# Minibinder designs against an AP complex mu/sigma subunit domain-containing protein

The target is an AP complex mu/sigma subunit domain-containing protein from Bilateria.

Target sequence: MIHSLFLINSSGDIFLEKHWKSVVSRSVCDYFFEAQERATEAENVPPVIPTPHHYLLSVYRHKIFFVAVIQTEVPPLFVIEFLHRVVDTFQYYYSGISILMQHASPFAQ

Starting binder sequence: NLDPDEQEALALLNGMKADIEKLASDYGMPDIAGGIVEVNKAAFPYALGDSIEDEKEKERALRRLRKVIKKFNEEN

A model of the two together, with the target as the first chain:
Amino acid sequence: MIHSLFLINSSGDIFLEKHWKSVVSRSVCDYFFEAQERATEAENVPPVIPTPHHYLLSVYRHKIFFVAVIQTEVPPLFVIEFLHRVVDTFQYYYSGISILMQHASPFAQ
Amino acid sequence: NLDPDEQEALALLNGMKADIEKLASDYGMPDIAGGIVEVNKAAFPYALGDSIEDEKEKERALRRLRKVIKKFNEEN
Repeated sequence: MIHSLFLINSSGDIFLEKHWKSVVSRSVCDYFFEAQERATEAENVPPVIPTPHHYLLSVYRHKIFFVAVIQTEVPPLFVIEFLHRVVDTFQYYYSGISILMQHASPFAQ
Repeated sequence: NLDPDEQEALALLNGMKADIEKLASDYGMPDIAGGIVEVNKAAFPYALGDSIEDEKEKERALRRLRKVIKKFNEEN
């Protein structure tokens, strides 16, 4: 079971989070932030980061890290497939939102 | 109040939440704890398309997005 999902920008800001297990602390992301600091390029951030109680699995797309918090019993390929599906879902909606926010307001005229 | 484009963006945010939750359910992660999609309005603008080069237009788009996110978080 995936415990949590975090979307993290290149500046280390968490901008979207979803939790399926209430026991996961946001502080687990400190391990991810340390890995970001250590990496020079986003490509150098390890896709699998062990922590004392969990693993952090991530994909990097569209300048966003899609990070899953899991325990060892979850098959890694299952998690990576899920993350790619989340990437596609996010991109679809975010593209639409981005276009709408750039429209001129009809009431501003 | 939200203008028509902002109202539609709010509907897209709610659609995204629903689709992520359905996807998670399909992957065996039922929404047991009433799982919360928290959208950080202070940080979310960094994910707004990098192609907005005009700083004034970027600030306007980000301001509108923060308003939509605030409304989303109030309703969820």

All structures and outcomes described here are computed, not measured.

## Design 1: methionine 16 to phenylalanine, valine 37 to isoleucine, valine 39 to leucine

In the starting binder, Met16 touches target Phe90 and Tyr93, Val37 touches target Leu16 and Lys18, and Val39 also meets Leu16. Together, the changes are predicted to stabilize the complex, and this design becomes the running best.

The binder shifts. Its Phe16 adds target Thr89, its Leu39 reaches target Leu5, Leu7, Glu17 and Lys18, and its Ile37 has no lasting contact. Broader hydrophobic packing may outweigh a lost salt bridge to target Lys18, but no single change can take the credit.

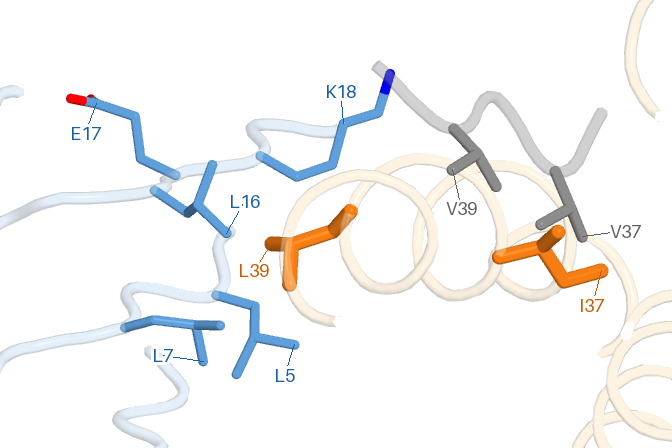
Valine 39 to leucine and valine 37 to isoleucine, with the old binder overlaid on the new pose, old side chains gray, new ones orange, and target Leu5, Leu7, Leu16, Glu17 and Lys18 blue. Here and below, any dashes link polar atoms that lie close in one sampled model; some don't hold up in repeat predictions, and the text doesn't count them.

## Design 2: alanine 47 to valine

Binder Ala47 rests against target Tyr94 and makes a backbone hydrogen bond to it. The valine design ranks higher and becomes the running best. Val47 contacts target His62, Phe90 and Tyr94, so its extra methyl groups probably fill space among these rings.

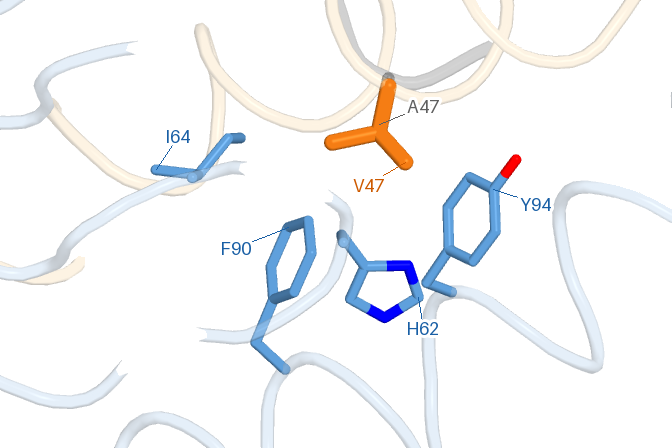
Alanine 47 to valine, with target His62, Ile64, Phe90 and Tyr94.

## Design 3: alanine 24 to serine

Ala24, in the binder's first helix, touches target Phe82. Predicted binding is about the same with serine, so alanine stays. Serine keeps the contact, probably because it is nearly as small.

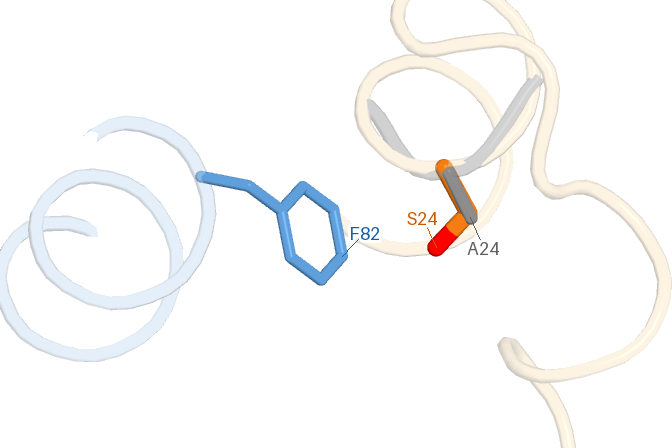
Alanine 24 to serine, beside target Phe82.

## Design 4: arginine 64 to lysine

From the binder's third helix, Arg64 hydrogen-bonds to the backbone of target Leu100, Met101 and His103. Lysine ranks about level and is not kept. It simply lies against Met101, suggesting that those hydrogen bonds are dispensable.

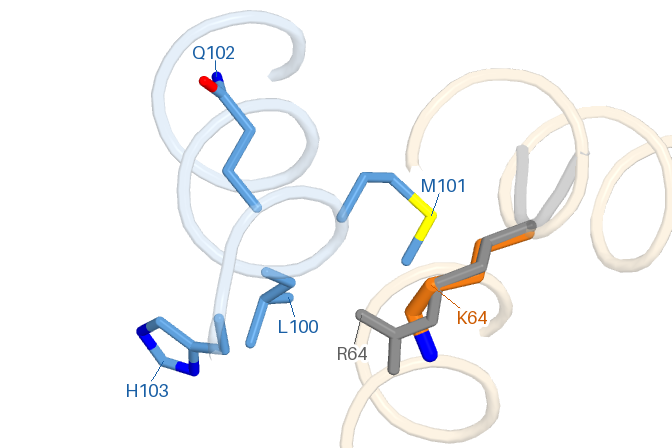
Arginine 64 to lysine, with target Leu100, Met101, Gln102 and His103.

## Design 5: aspartate 26 to glutamate

Binder Asp26 has no consistent partner on the target. The ranking hardly moves, and aspartate stays. The longer glutamate forms a salt bridge with target Arg85, while binder Tyr27 loses its hydrogen bond to that residue, so the effects may cancel.

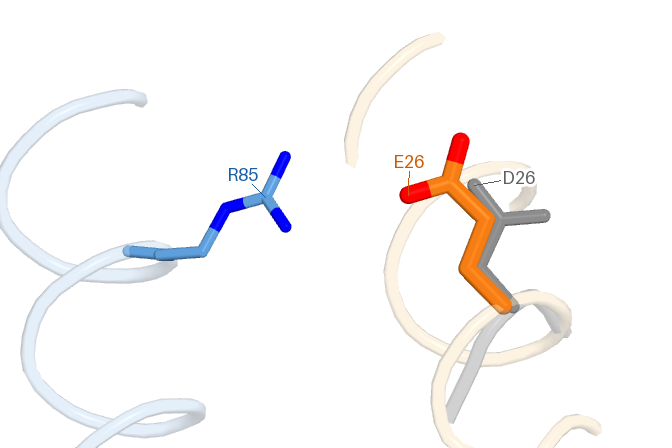
Aspartate 26 to glutamate, beside target Arg85.

## Design 6: asparagine 40 to aspartate, phenylalanine 44 to methionine, glutamate 57 to lysine

Binder Asn40 touches target Phe90, binder Phe44 sits among target Phe90, Tyr93, Tyr94 and Ile97, and binder Glu57 has no stable contact. This design ranks far worse than the running best.

The pose moves, Met44 disengages, and Asp40 and Lys57 only graze target Ile14 and Gln102, respectively. Removing a ring from the aromatic cluster and placing a charge beside it could both contribute.

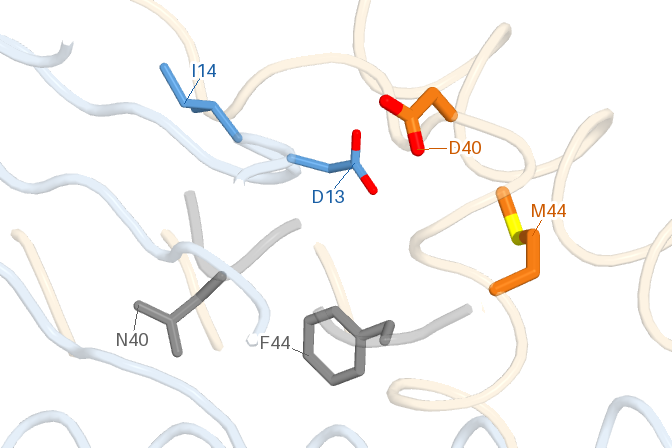
Phenylalanine 44 to methionine and asparagine 40 to aspartate, with target Asp13 and Ile14 and the old binder overlaid on the new pose.

## Design 7: isoleucine 36 to serine

Ile36, in the binder's second helix, nestles against target Trp20, Phe82 and Val86. With serine, predicted binding is weaker. Ser36 merely brushes target Glu17 and Lys18, and is probably too small and polar to cover the hydrophobic patch.

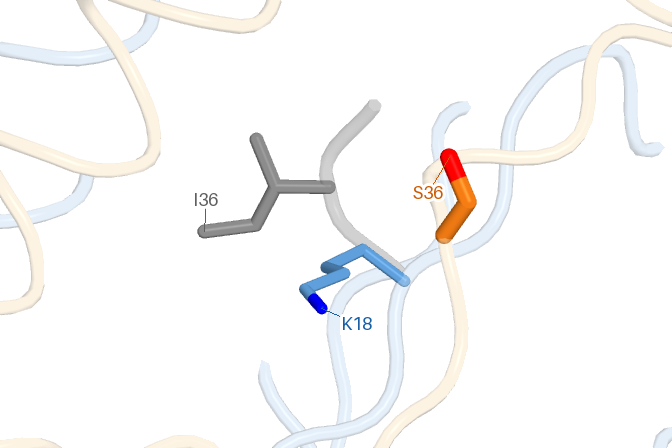
Isoleucine 36 to serine, with target Lys18 and the old binder overlaid on the new pose.

## Design 8: asparagine 40 to aspartate

Binder Asn40, which lies against target Phe90, now changes alone. Aspartate is predicted to destabilize the complex. The binder shifts and Asp40 only skims target Ile14, probably because burying a charge against Phe90 is costly. This change may explain part of the larger loss in design 6.

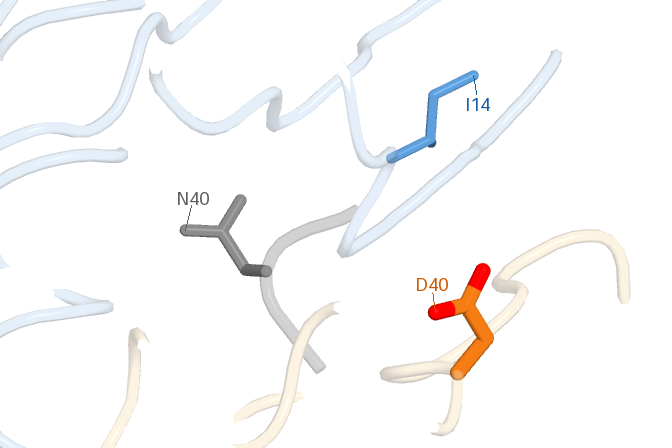
Asparagine 40 to aspartate, with target Ile14 and the old binder overlaid on the new pose.

## Design 9: aspartate 3 to proline, isoleucine 20 to serine, aspartate 50 to leucine

On the binder, Asp3 grazes target Ser105, Ile20 contacts target Val86 and Thr89, and Asp50 forms a salt bridge with target Lys63. The design performs much like the running best in silico and is not adopted. Pro3 and Leu50 have no lasting contacts, and Ser20 just reaches Thr89. The contacts do not explain why these losses cost so little.

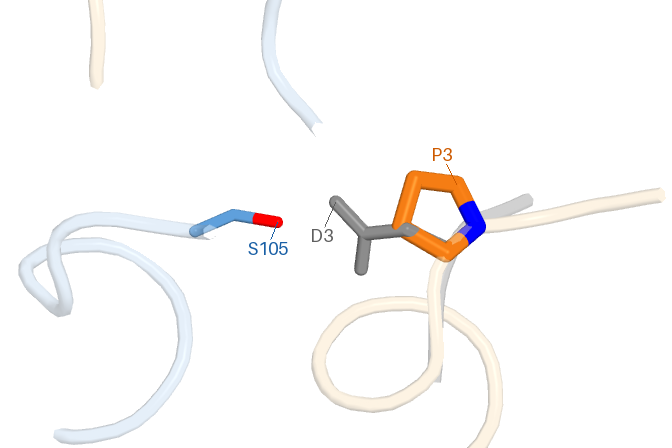
Aspartate 3 to proline, near target Ser105.

## Design 10: tyrosine 27 to phenylalanine

Binder Tyr27 lies against target Phe78, Glu81 and Phe82 and hydrogen-bonds to target Arg85. Predicted binding is essentially unchanged, and tyrosine stays. Phenylalanine keeps the packing without the hydrogen bond, so the ring seems to matter more than the hydroxyl.

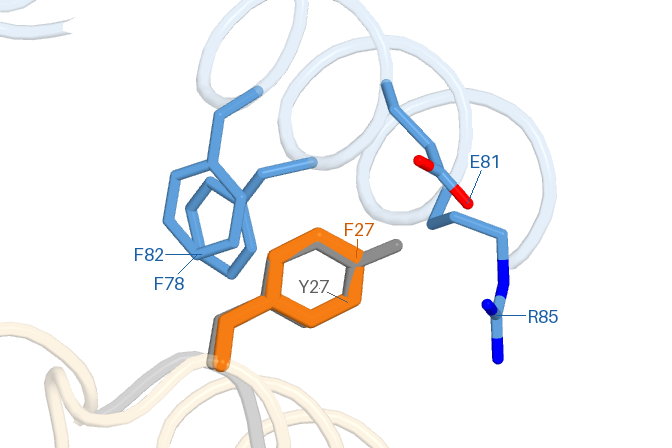
Tyrosine 27 to phenylalanine, with target Phe78, Glu81, Phe82 and Arg85.

## Design 11: phenylalanine 16 to methionine, tyrosine 27 to phenylalanine, leucine 39 to valine

Binder Phe16 touches target Thr89, Phe90 and Tyr93, binder Tyr27 sits by target Phe78 and Phe82, and binder Leu39 spans target strand residues Leu5, Leu7 and Leu16 through Lys18. The combination ranks about even with the running best, which stands.

Met16 retains only Tyr93, Val39 retains Leu5, Leu7 and Lys18, and Phe27 adds packing against target Arg85. The starting residues at 16 and 39 apparently suffice in this background, leaving the source of design 1's gain unresolved.

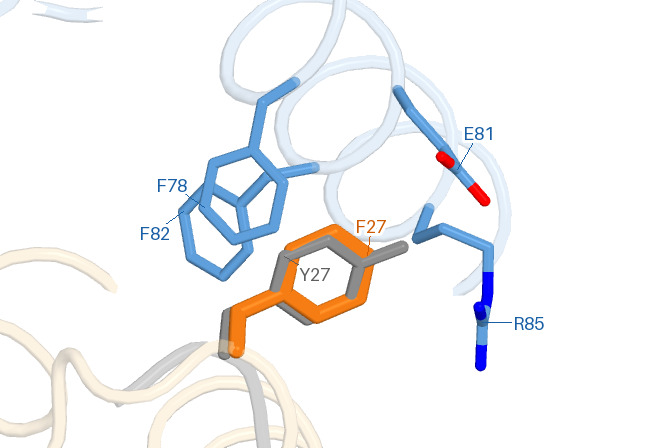
Tyrosine 27 to phenylalanine in the combined design, with target Phe78, Glu81, Phe82 and Arg85.

## Design 12: glutamate 57 to lysine

Binder Glu57 makes no persistent target contact. Reversing its charge leaves the rank about the same, and the change is dropped. Lys57 also finds no partner, making it an unlikely cause of the loss in design 6.

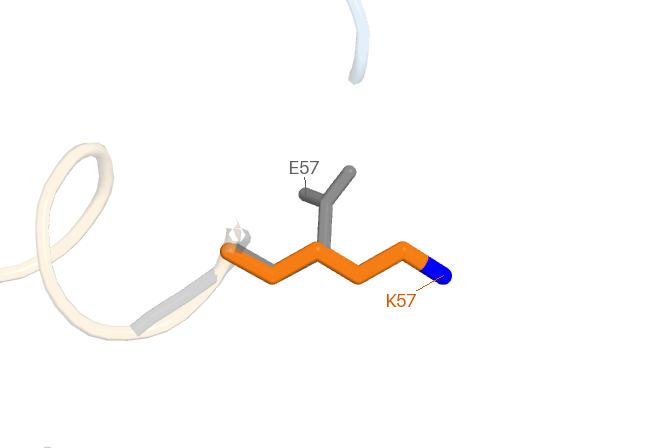
Glutamate 57 to lysine, with no target residue close enough to draw.

## Design 13: glutamate 38 to arginine

In the running best, binder Glu38 has no regular contact with the target. The arginine design underperforms in silico. Arg38 touches target Glu17 and their backbones hydrogen-bond, but the pose shifts and binder Ile32 leaves target Ile2 and Trp20. The new charge may favor a position with poorer hydrophobic packing.

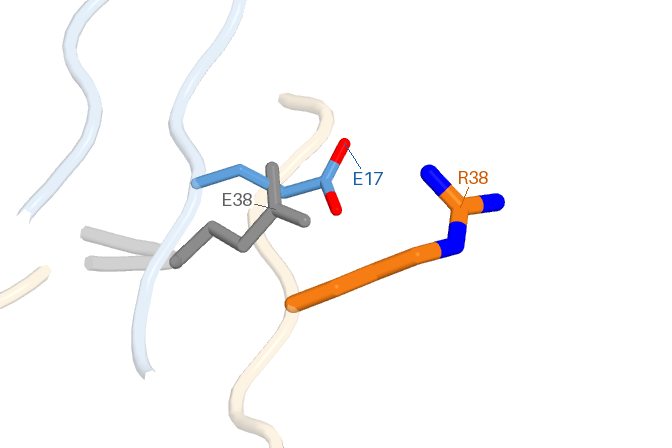
Glutamate 38 to arginine, with target Glu17 and the old binder overlaid on the new pose.

## Design 14: valine 47 to leucine

Binder Val47 sits among target His62, Phe90 and Tyr94. Leucine gives similar predicted binding, so valine remains. Leu47 keeps these neighbors and adds a backbone hydrogen bond to Tyr94, a gain perhaps offset by contacts lost at binder Tyr46, Asp50 and Ser51.

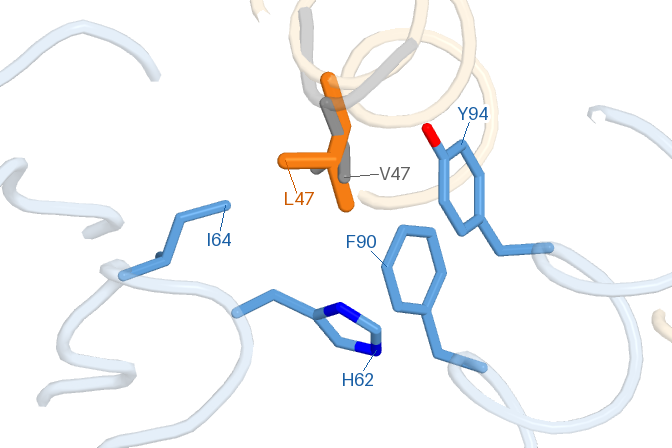
Valine 47 to leucine, with target His62, Ile64, Phe90 and Tyr94.

## Design 15: tyrosine 46 to aspartate

Binder Tyr46 hydrogen-bonds to target Asn9 and leans on target Phe15 and Ile64. The design ranks lower. Asp46 holds none of these contacts and the binder moves, probably because a short, charged side chain cannot replace a ring on this nonpolar surface.

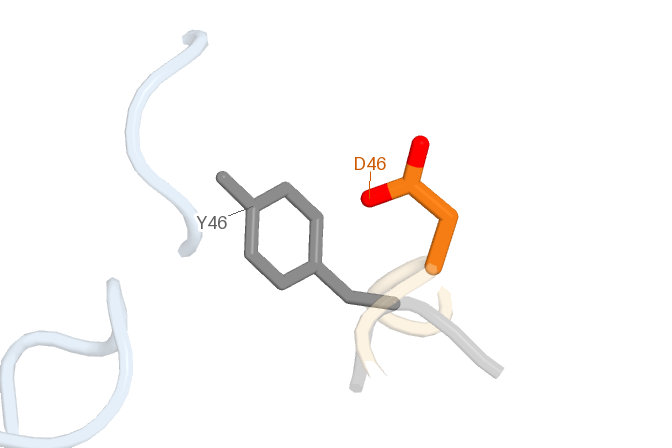
Tyrosine 46 to aspartate, with the old binder overlaid on the new pose and no target residue close enough to draw.

## Design 16: phenylalanine 16 to valine, methionine 29 to asparagine, tyrosine 46 to leucine

Binder Phe16 contacts target Thr89, Phe90 and Tyr93, the binder's loop residue Met29 contacts target Met1, Ile2 and Phe82, and binder Tyr46 meets target Asn9, Phe15 and Ile64. Predicted binding is far weaker. The binder cannot be placed reliably, so its new contacts are unknown. Eroding three hydrophobic contact sites at once is a plausible cause, though none can be singled out.

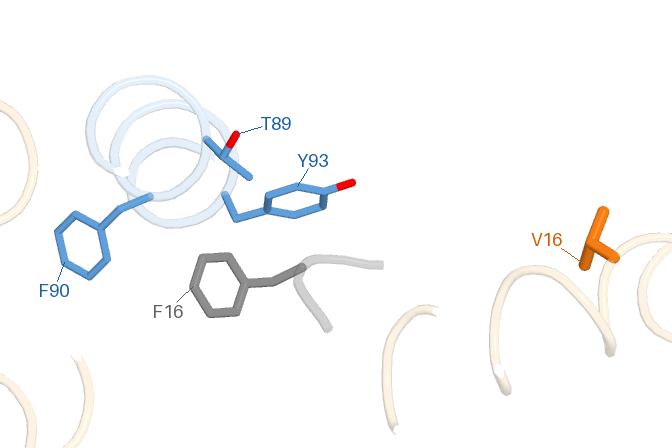
Phenylalanine 16 to valine, with the variant overlaid on the earlier pose beside target Thr89, Phe90 and Tyr93.

## Design 17: tyrosine 46 to methionine, leucine 48 to serine, valine 68 to phenylalanine

Binder Tyr46 engages target Asn9, Phe15 and Ile64, binder Leu48 touches target Ser98, Met101 and Gln102, and binder Val68 also meets Met101. This design underperforms in silico by a wide margin.

Met46 keeps only Phe15, Ser48 contacts target Tyr94 instead, and Phe68 scarcely reaches Met101. Thinner packing at both sites probably contributes, but the individual effects are not separated.

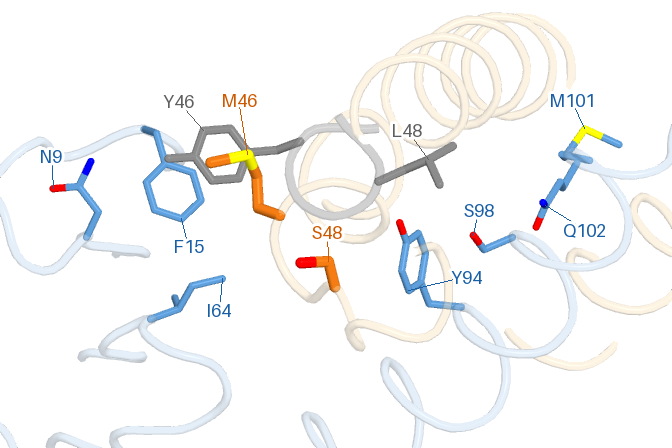
Tyrosine 46 to methionine and leucine 48 to serine, with target Asn9, Phe15, Ile64, Tyr94, Ser98, Met101 and Gln102.

## The final design

Design 2 is the best overall. It carries Phe16, Ile37, Leu39 and Val47, ranks far better than the starting binder, and has a confidently predicted interface.

Final binder sequence: NLDPDEQEALALLNGFKADIEKLASDYGMPDIAGGIIELNKAAFPYVLGDSIEDEKEKERALRRLRKVIKKFNEEN

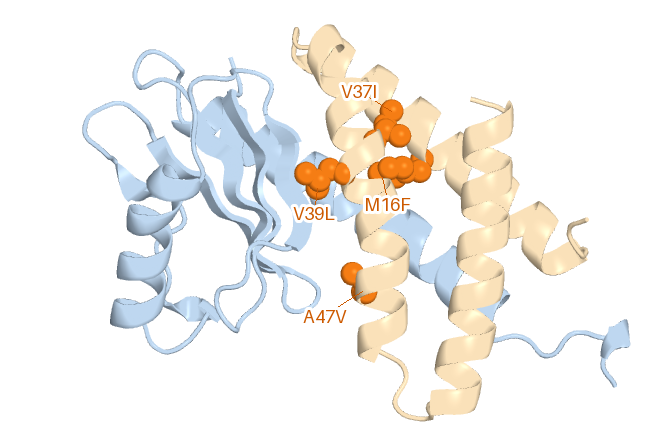
The whole final complex, with the target pale blue, the binder pale orange, and side chains that differ from the start as orange spheres.

## What this target wants from a binder

The predictions favor broad hydrophobic coverage of the target's helical surface, from Phe78 to Met101, and of the neighboring strands. Single changes support a bulky nonpolar residue at binder position 36, neutral asparagine at 40, tyrosine at 46, and valine or leucine at 47. Contacts and combined changes suggest, less firmly, phenylalanine at 44 and sizeable hydrophobic residues at 16, 29 and 48. Tyrosine or phenylalanine serves at 27, and leucine or valine appears acceptable at 39.

The predictions disfavor serine at binder position 36, aspartate at 40 or 46, and arginine in place of glutamate at 38. Gaining or losing polar contacts at 26, 27, 50 and 64 makes little predicted difference, so preserving the hydrophobic packing and the pose comes first.